Biochemist: Which surface of the target does this binder cover?

Structural biologist: A largely helical, hydrophobic face of an ArsR-type helix-turn-helix protein from Alphaproteobacteria, with charged residues around it. The binder is a helical miniprotein of 92 residues. Every structure here is a model, and every verdict on binding is computed from a modelled interface, not measured.

Biochemist: The target sequence is MTNHDVHLNRLFHALSDPTRRAIIMRLSERECAVGEFFKPMPMALPTLLKHIRVLEESGLVTSQKVGRERVCQLKPEAMHETNKWLADQRAIWEGRMDRMEALALELHAEKAQHDTSKPRK

The starting binder is SDNMVLFFIVSFLILAMGFAGYLARLRREAREAEERGEDAEEVRERVREAKEILKRMIYLIKVALELVPEEGFEEKLRIVREALKEVEEAAS

Here is the predicted structure of the unmutated complex.
Amino acid sequence: MTNHDVHLNRLFHALSDPTRRAIIMRLSERECAVGEFFKPMPMALPTLLKHIRVLEESGLVTSQKVGRERVCQLKPEAMHETNKWLADQRAIWEGRMDRMEALALELHAEKAQHDTSKPRK
Amino acid sequence: SDNMVLFFIVSFLILAMGFAGYLARLRREAREAEERGEDAEEVRERVREAKEILKRMIYLIKVALELVPEEGFEEKLRIVREALKEVEEAAS
Repeated sequence: MTNHDVHLNRLFHALSDPTRRAIIMRLSERECAVGEFFKPMPMALPTLLKHIRVLEESGLVTSQKVGRERVCQLKPEAMHETNKWLADQRAIWEGRMDRMEALALELHAEKAQHDTSKPRK
Repeated sequence: SDNMVLFFIVSFLILAMGFAGYLARLRREAREAEERGEDAEEVRERVREAKEILKRMIYLIKVALELVPEEGFEEKLRIVREALKEVEEAAS
């Protein structure tokens, strides 16, 4: 198993649970103390801490103690950089989406035998 | 390779989940400005733009999913589809 395969499996494991997906979505909005998750997610504290540990091990979340609380946030500043990148390079971003769409259509066309040419337009 | 496509899909899904959080934050900013009696038109335009971008991200993930065979990848594809549905709900 390669390092890429291990990392891929770790990401899928982190995302396999709806509670962990909900934690990620909440942290995408803003950082949160662990106690804030109890209000929308009624579960035992040890269970919540296990979810956070899985997210930390996957590289998606970090946490640290701030006073009496443990505060969690999405790990890579890539979320902030994603927002800036989209704002600054909107045309490039749309071009990436168009290229991915064109590739998918090409692969579908090859399976169906004959097809139209690549979108140049 | 199939694992390369899956890596693209899961990475882009994580970005889309993050962007959904950004969209939620923009919506809150617009509401708060309106509650203060301030002009929220610029923020509302950003909300519309972010929503369209997120819809495009969702579409690209769906297109990429068609490149991955069901055989041998059933669990990973299920995870992506479940997460994508949750992102779609956030985009609506």

The first mutant has lysine in place of the binder's Asn3, which hydrogen-bonds to target Asp5 and touches Leu8, and arginine in place of Glu66, which hydrogen-bonds to target His108. Would that hurt its grip?

Structural biologist: No, predicted binding holds steady, so the parent sequence stays. Lys3 forms a salt bridge with Asp5, while Arg66 finds no lasting partner. The two effects may cancel.

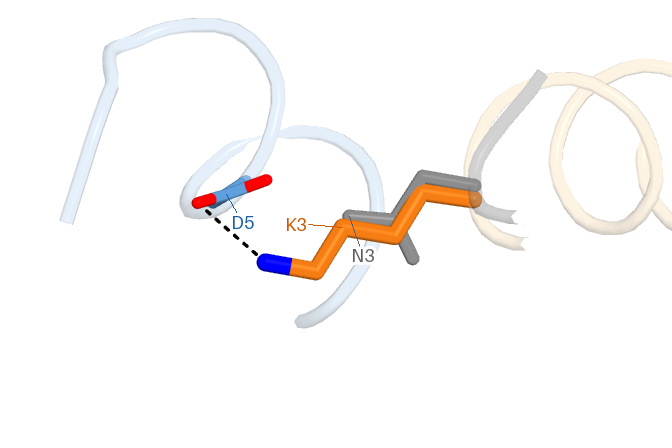
Lysine in place of Asn3 near target Asp5, with the old side chain gray, the new one orange and target residues blue. In every panel, a dashed line is a polar contact in that particular model; the description keeps to bonds found in a majority of the models.

Biochemist: Next, tryptophan in place of Met57, which lies against target Trp93, and alanine in place of Glu86, which pairs with target Arg21. True or false: binding suffers.

Structural biologist: True, it is predicted to be far weaker. Trp57 meets target Trp85 and Met97 instead, the salt bridge disappears, and the binder's first helix loses several contacts. Either change could be responsible.

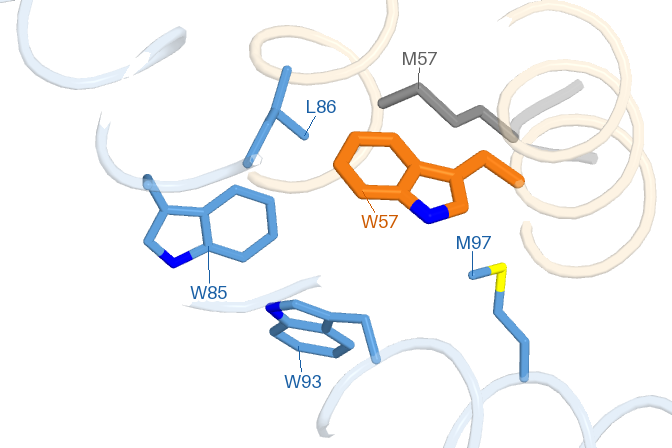
Tryptophan in place of Met57, with target Trp85, Leu86, Trp93 and Met97.

Biochemist: Binder Met17 nestles among target Leu15, Arg21, Ile24 and Met25. Is glutamine in its place a gain or a loss?

Structural biologist: A large predicted loss, with no reliable placement of the binder. Glutamine is similar in length, but its polar amide probably suits this greasy patch poorly.

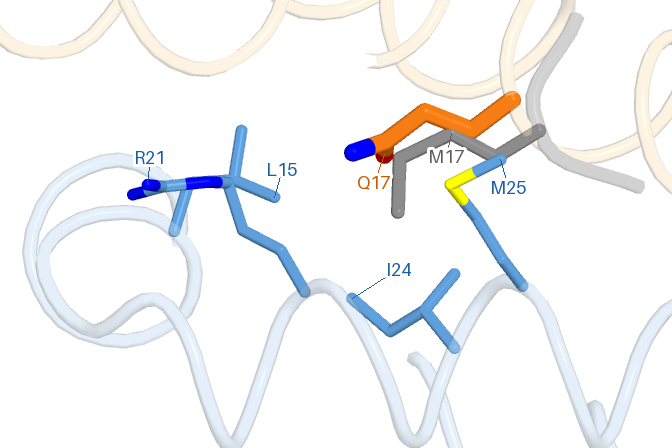
Glutamine in place of Met17, with target Leu15, Arg21, Ile24 and Met25.

Biochemist: Binder Val10 touches target Leu11 and Phe12, while Lys76 touches Phe12 and hydrogen-bonds to target Asn9. Does phenylalanine in place of Val10, with glutamine in place of Lys76, improve binding?

Structural biologist: No, the prediction worsens. Phe10 additionally reaches target Leu8 and Leu15, but binder Leu6 and Met17 lose contacts, and Gln76 lacks the hydrogen bond. The ring may crowd its neighbours, though this pair cannot establish that.

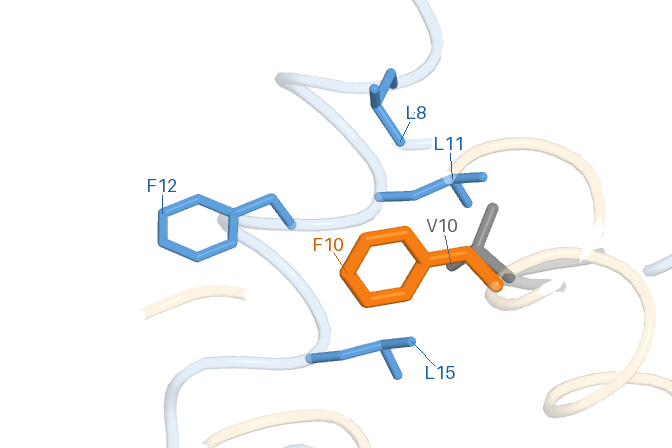
Phenylalanine in place of Val10, with target Leu8, Leu11, Phe12 and Leu15.

Biochemist: Binder Ala20 only grazes target Met25. Would phenylalanine in its place hurt?

Structural biologist: No, it improves predicted binding, and this mutant becomes the parent sequence. Phe20 rests against Met25, as binder Val87 now does too. The ring probably covers hydrophobic surface that alanine is too short to reach.

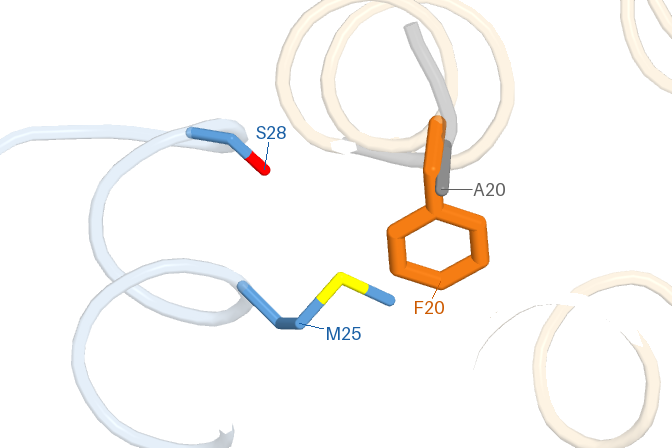
Phenylalanine in place of Ala20, with target Met25 and Ser28.

Biochemist: Now tyrosine in place of Phe8, which touches target Met100, and aspartate in place of Ser11, which has no regular partner. True or false: this binds less well than the new parent sequence.

Structural biologist: True, as modelled. Tyr8 moves to target Leu103, and Asp11 forms a salt bridge with target Arg96. Both changes add polarity to a hydrophobic face, which may cost more than the bridge repays.

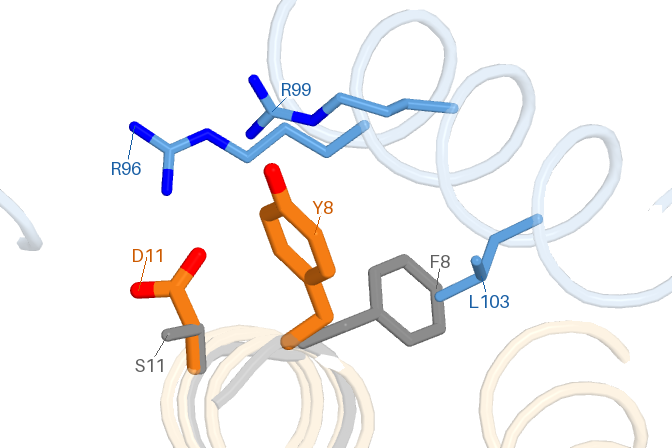
Tyrosine in place of Phe8 and aspartate in place of Ser11, with target Arg96, Arg99 and Leu103.

Biochemist: Binder Ala24 sits against target Glu29. Tyrosine in its place: gain or loss?

Structural biologist: A loss, by the prediction. Tyr24 still touches Glu29 and picks up nothing else, so the contacts leave the drop unexplained.

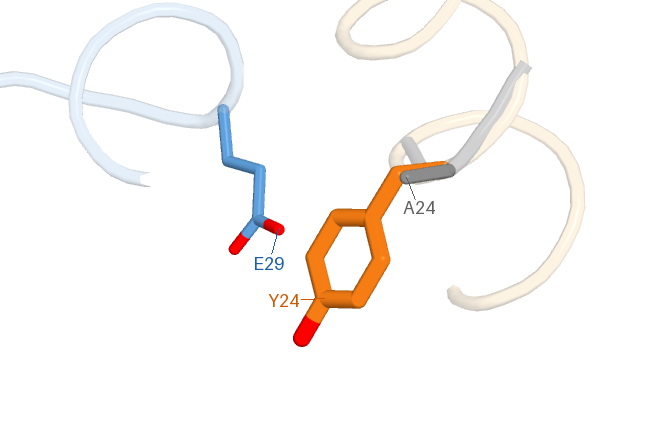
Tyrosine in place of Ala24, with target Glu29.

Biochemist: Binder Leu60 leans on target Met100. Does phenylalanine in its place improve binding?

Structural biologist: No, it is predicted to be roughly neutral, and is not kept. The binder shifts: Phe60 meets target Met97, binder Leu15 gains target Leu86, and binder Phe8 leaves Met100. That looks like an even exchange of hydrophobic contacts.

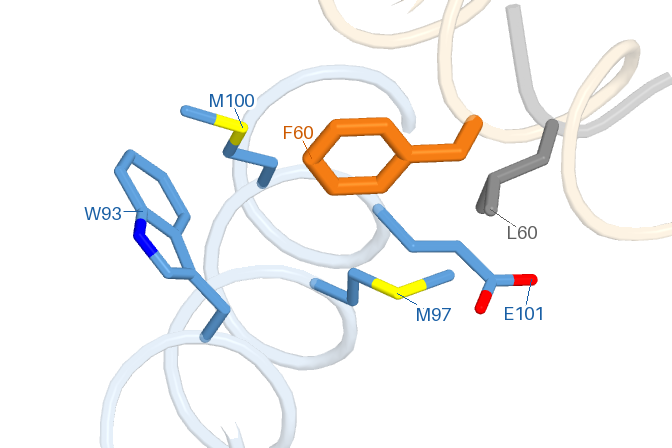
Phenylalanine in place of Leu60, with target Trp93, Met97, Met100 and Glu101.

Biochemist: Would leucine in place of both Tyr22, which brushes target Ser28, and Val80, which touches target Phe12, hurt the grip?

Structural biologist: Yes, binding is expected to weaken. Leu22 reaches target Thr82 and Leu80 stays on Phe12, but binder Lys76 loses its hydrogen bond to Asn9. These contacts don't reveal which change is at fault.

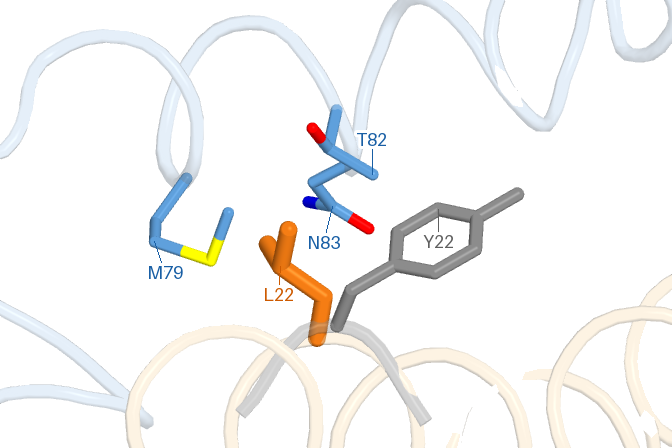
Leucine in place of Tyr22, with target Met79, Thr82 and Asn83.

Biochemist: Take methionine in place of Leu60, the neighbour of target Met100, and leucine in place of Ala90, which hardly reaches target Met25. True or false: binding weakens.

Structural biologist: False, the prediction is about level, and the parent sequence stands. Met60 switches to target Met97 and Leu90 settles against Met25. Extra contact with Met25 apparently guarantees no gain.

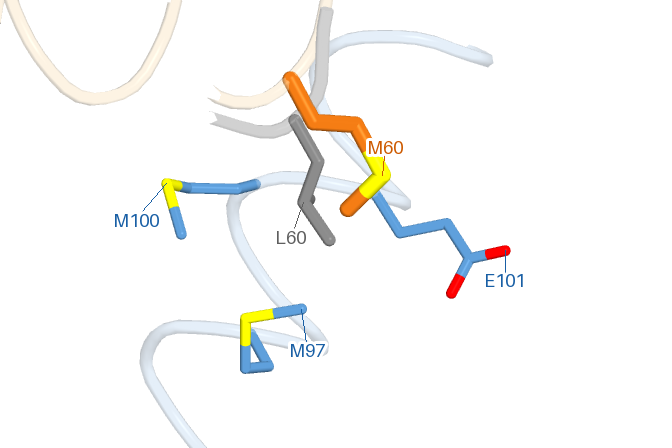
Methionine in place of Leu60, with target Met97, Met100 and Glu101.

Biochemist: Binder Ile79, in the third helix, contacts target Phe12, Leu15 and Ser16. Is proline in its place a gain or a loss?

Structural biologist: A severe loss in the model. Pro79 keeps only Ser16, giving up both hydrophobic partners. Proline also lacks the backbone amide hydrogen that a helix uses, so it may distort this one.

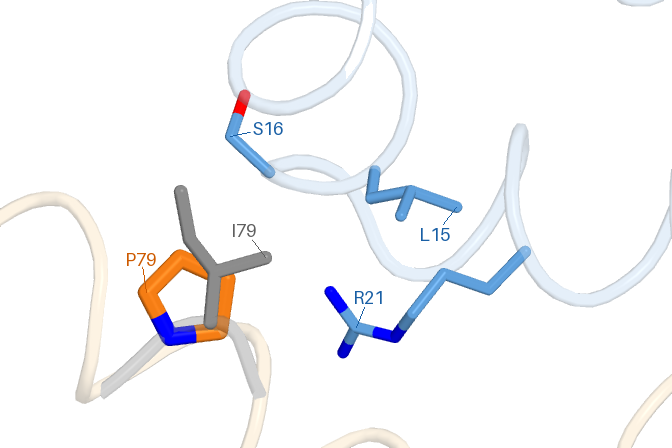
Proline in place of Ile79, with target Leu15, Ser16 and Arg21.

Biochemist: Binder Phe7 lies against target His4, His7 and Leu8. Does tyrosine in its place help?

Structural biologist: No, predicted binding hardly moves, so it is left out. Tyr7 retains His4 and Leu8 but loses His7. The site seems to have room for a hydroxyl without rewarding it.

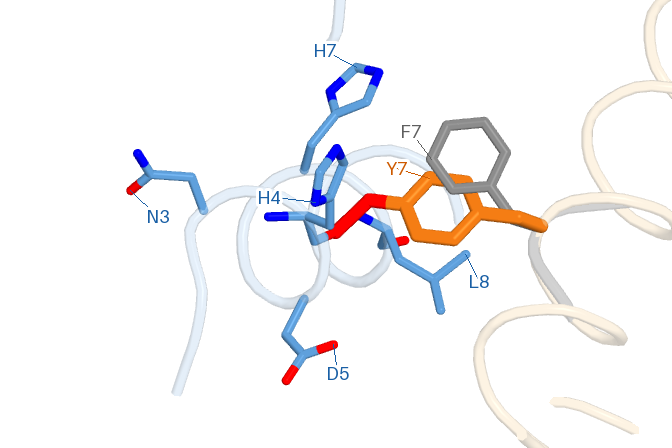
Tyrosine in place of Phe7, with target Asn3, His4, Asp5, His7 and Leu8.

Biochemist: Binder Arg28 now just skims target Glu29, and Ala83 skims target Arg21. Would glycine in place of Arg28, with aspartate in place of Ala83, hurt?

Structural biologist: Yes, predicted binding falls sharply, and no dependable pose emerges. Glycine may loosen the first helix, or aspartate may bring charge too near target Leu15. The two cannot be separated here.

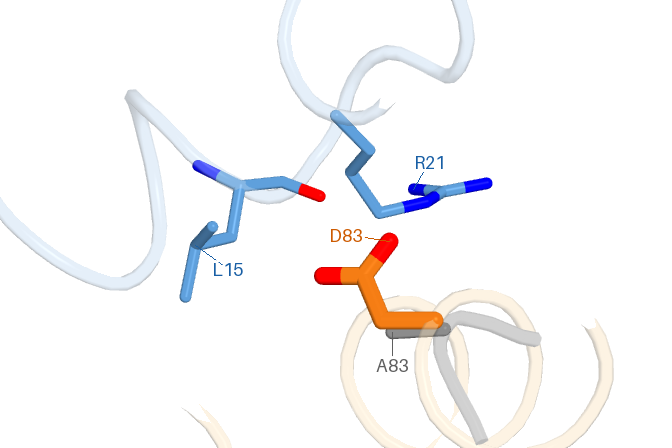
Aspartate in place of Ala83, overlaid on the parent sequence's pose, with target Leu15 and Arg21.

Biochemist: Next is lysine in place of Arg25, which hydrogen-bonds to the backbone of target Glu29, and isoleucine in place of Val87, which touches target Met25. True or false: it binds less well.

Structural biologist: False, it is predicted to bind about equally, and neither change is kept. Lys25 only grazes Glu29, while Ile87 stays on Met25. Both preserve the side chain's character, which may explain the tolerance.

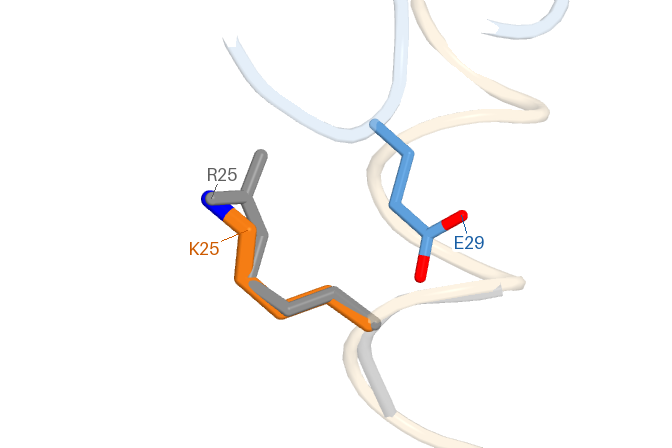
Lysine in place of Arg25, with target Glu29.

Biochemist: What about glutamine in place of Lys76 alone, the partner of target Asn9 and Phe12? Gain or loss?

Structural biologist: A wash in the prediction, so lysine stays. Gln76 keeps Phe12 but loses the hydrogen bond, while the binder's second helix gains contacts with target Glu101, Ala104 and His108. This points to Phe10 as the trouble in the earlier pair, although the parent sequence differs.

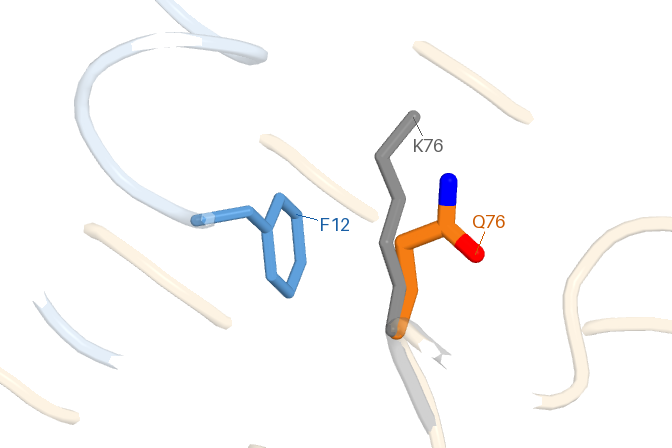
Glutamine in place of Lys76, with target Phe12.

Biochemist: Binder Met17 now touches target Arg21, Ile24 and Met25, with a backbone hydrogen bond to Ser28, and Leu60 touches target Met100. Does tyrosine in place of Met17, with arginine in place of Leu60, improve binding?

Structural biologist: Yes, by the prediction, and both changes enter the parent sequence. Tyr17 keeps Ile24, Met25 and the backbone bond, whereas Arg60 has no persistent target contact. Unlike glutamine, tyrosine offers a broad hydrophobic face, but neither change is isolated, and the contacts alone don't explain the gain.

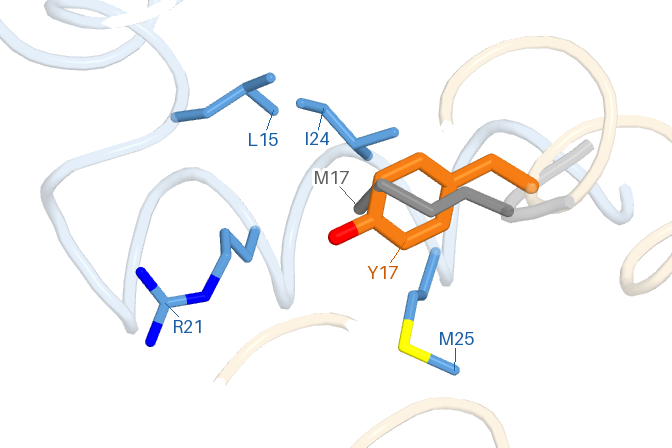
Tyrosine in place of Met17, with target Leu15, Arg21, Ile24 and Met25.

Biochemist: Would leucine in place of Ala24, still against target Glu29, hurt?

Structural biologist: No, computed binding holds steady, and alanine remains. Leu24 also touches Glu29, and binder Phe7 gains target His4. Given the tyrosine result, this position may accept moderate bulk without benefiting from it.

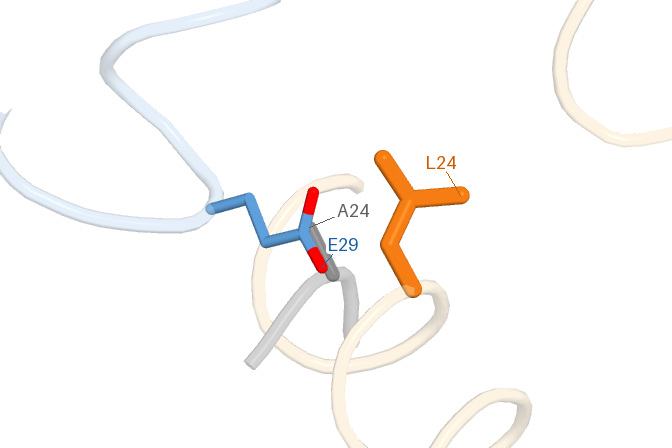
Leucine in place of Ala24, with target Glu29.

Biochemist: Which design comes out best overall?

Structural biologist: The one carrying Tyr17, Phe20 and Arg60. Its modelled interface is confident, and it is predicted to bind better than the start.

Its sequence is SDNMVLFFIVSFLILAYGFFGYLARLRREAREAEERGEDAEEVRERVREAKEILKRMIYRIKVALELVPEEGFEEKLRIVREALKEVEEAAS

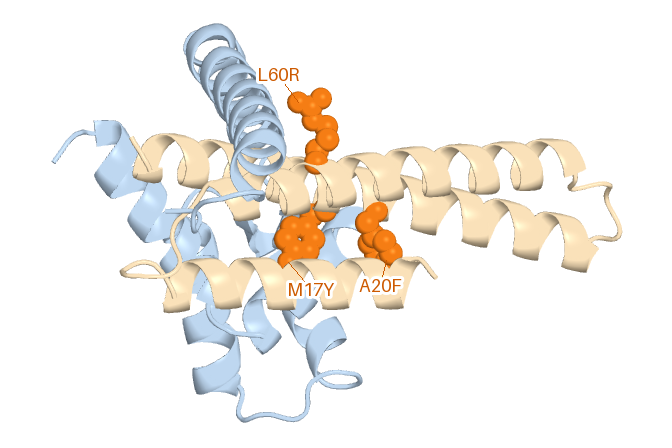
The final complex, with the target pale blue, the binder pale orange and the side chains that differ from the start as orange spheres.

Biochemist: So what does this target want from a binder?

Structural biologist: The predictions favor hydrophobic cover over two patches. Around target Ile24 and Met25, that means an aromatic ring at binder position 20, tyrosine or methionine at 17, and valine or isoleucine at 87. Around target Leu8 to Leu15, it means aliphatic side chains such as binder Leu6, Val10 and Ile79, with an aromatic ring at 7. Binder Phe8 adds cover on target Leu86 and Trp93.

At the edges, the best model pairs binder Glu82 and Glu86 with target Arg21, and binder Arg25 and Arg28 with target Glu29. Position 60 is permissive, and the hydrogen bond from 76 appears dispensable.

The predictions argue against glutamine at 17, tyrosine at 24, proline at 79 and probably phenylalanine at 10. They also caution against adding polarity to the hydrophobic face for the sake of a salt bridge.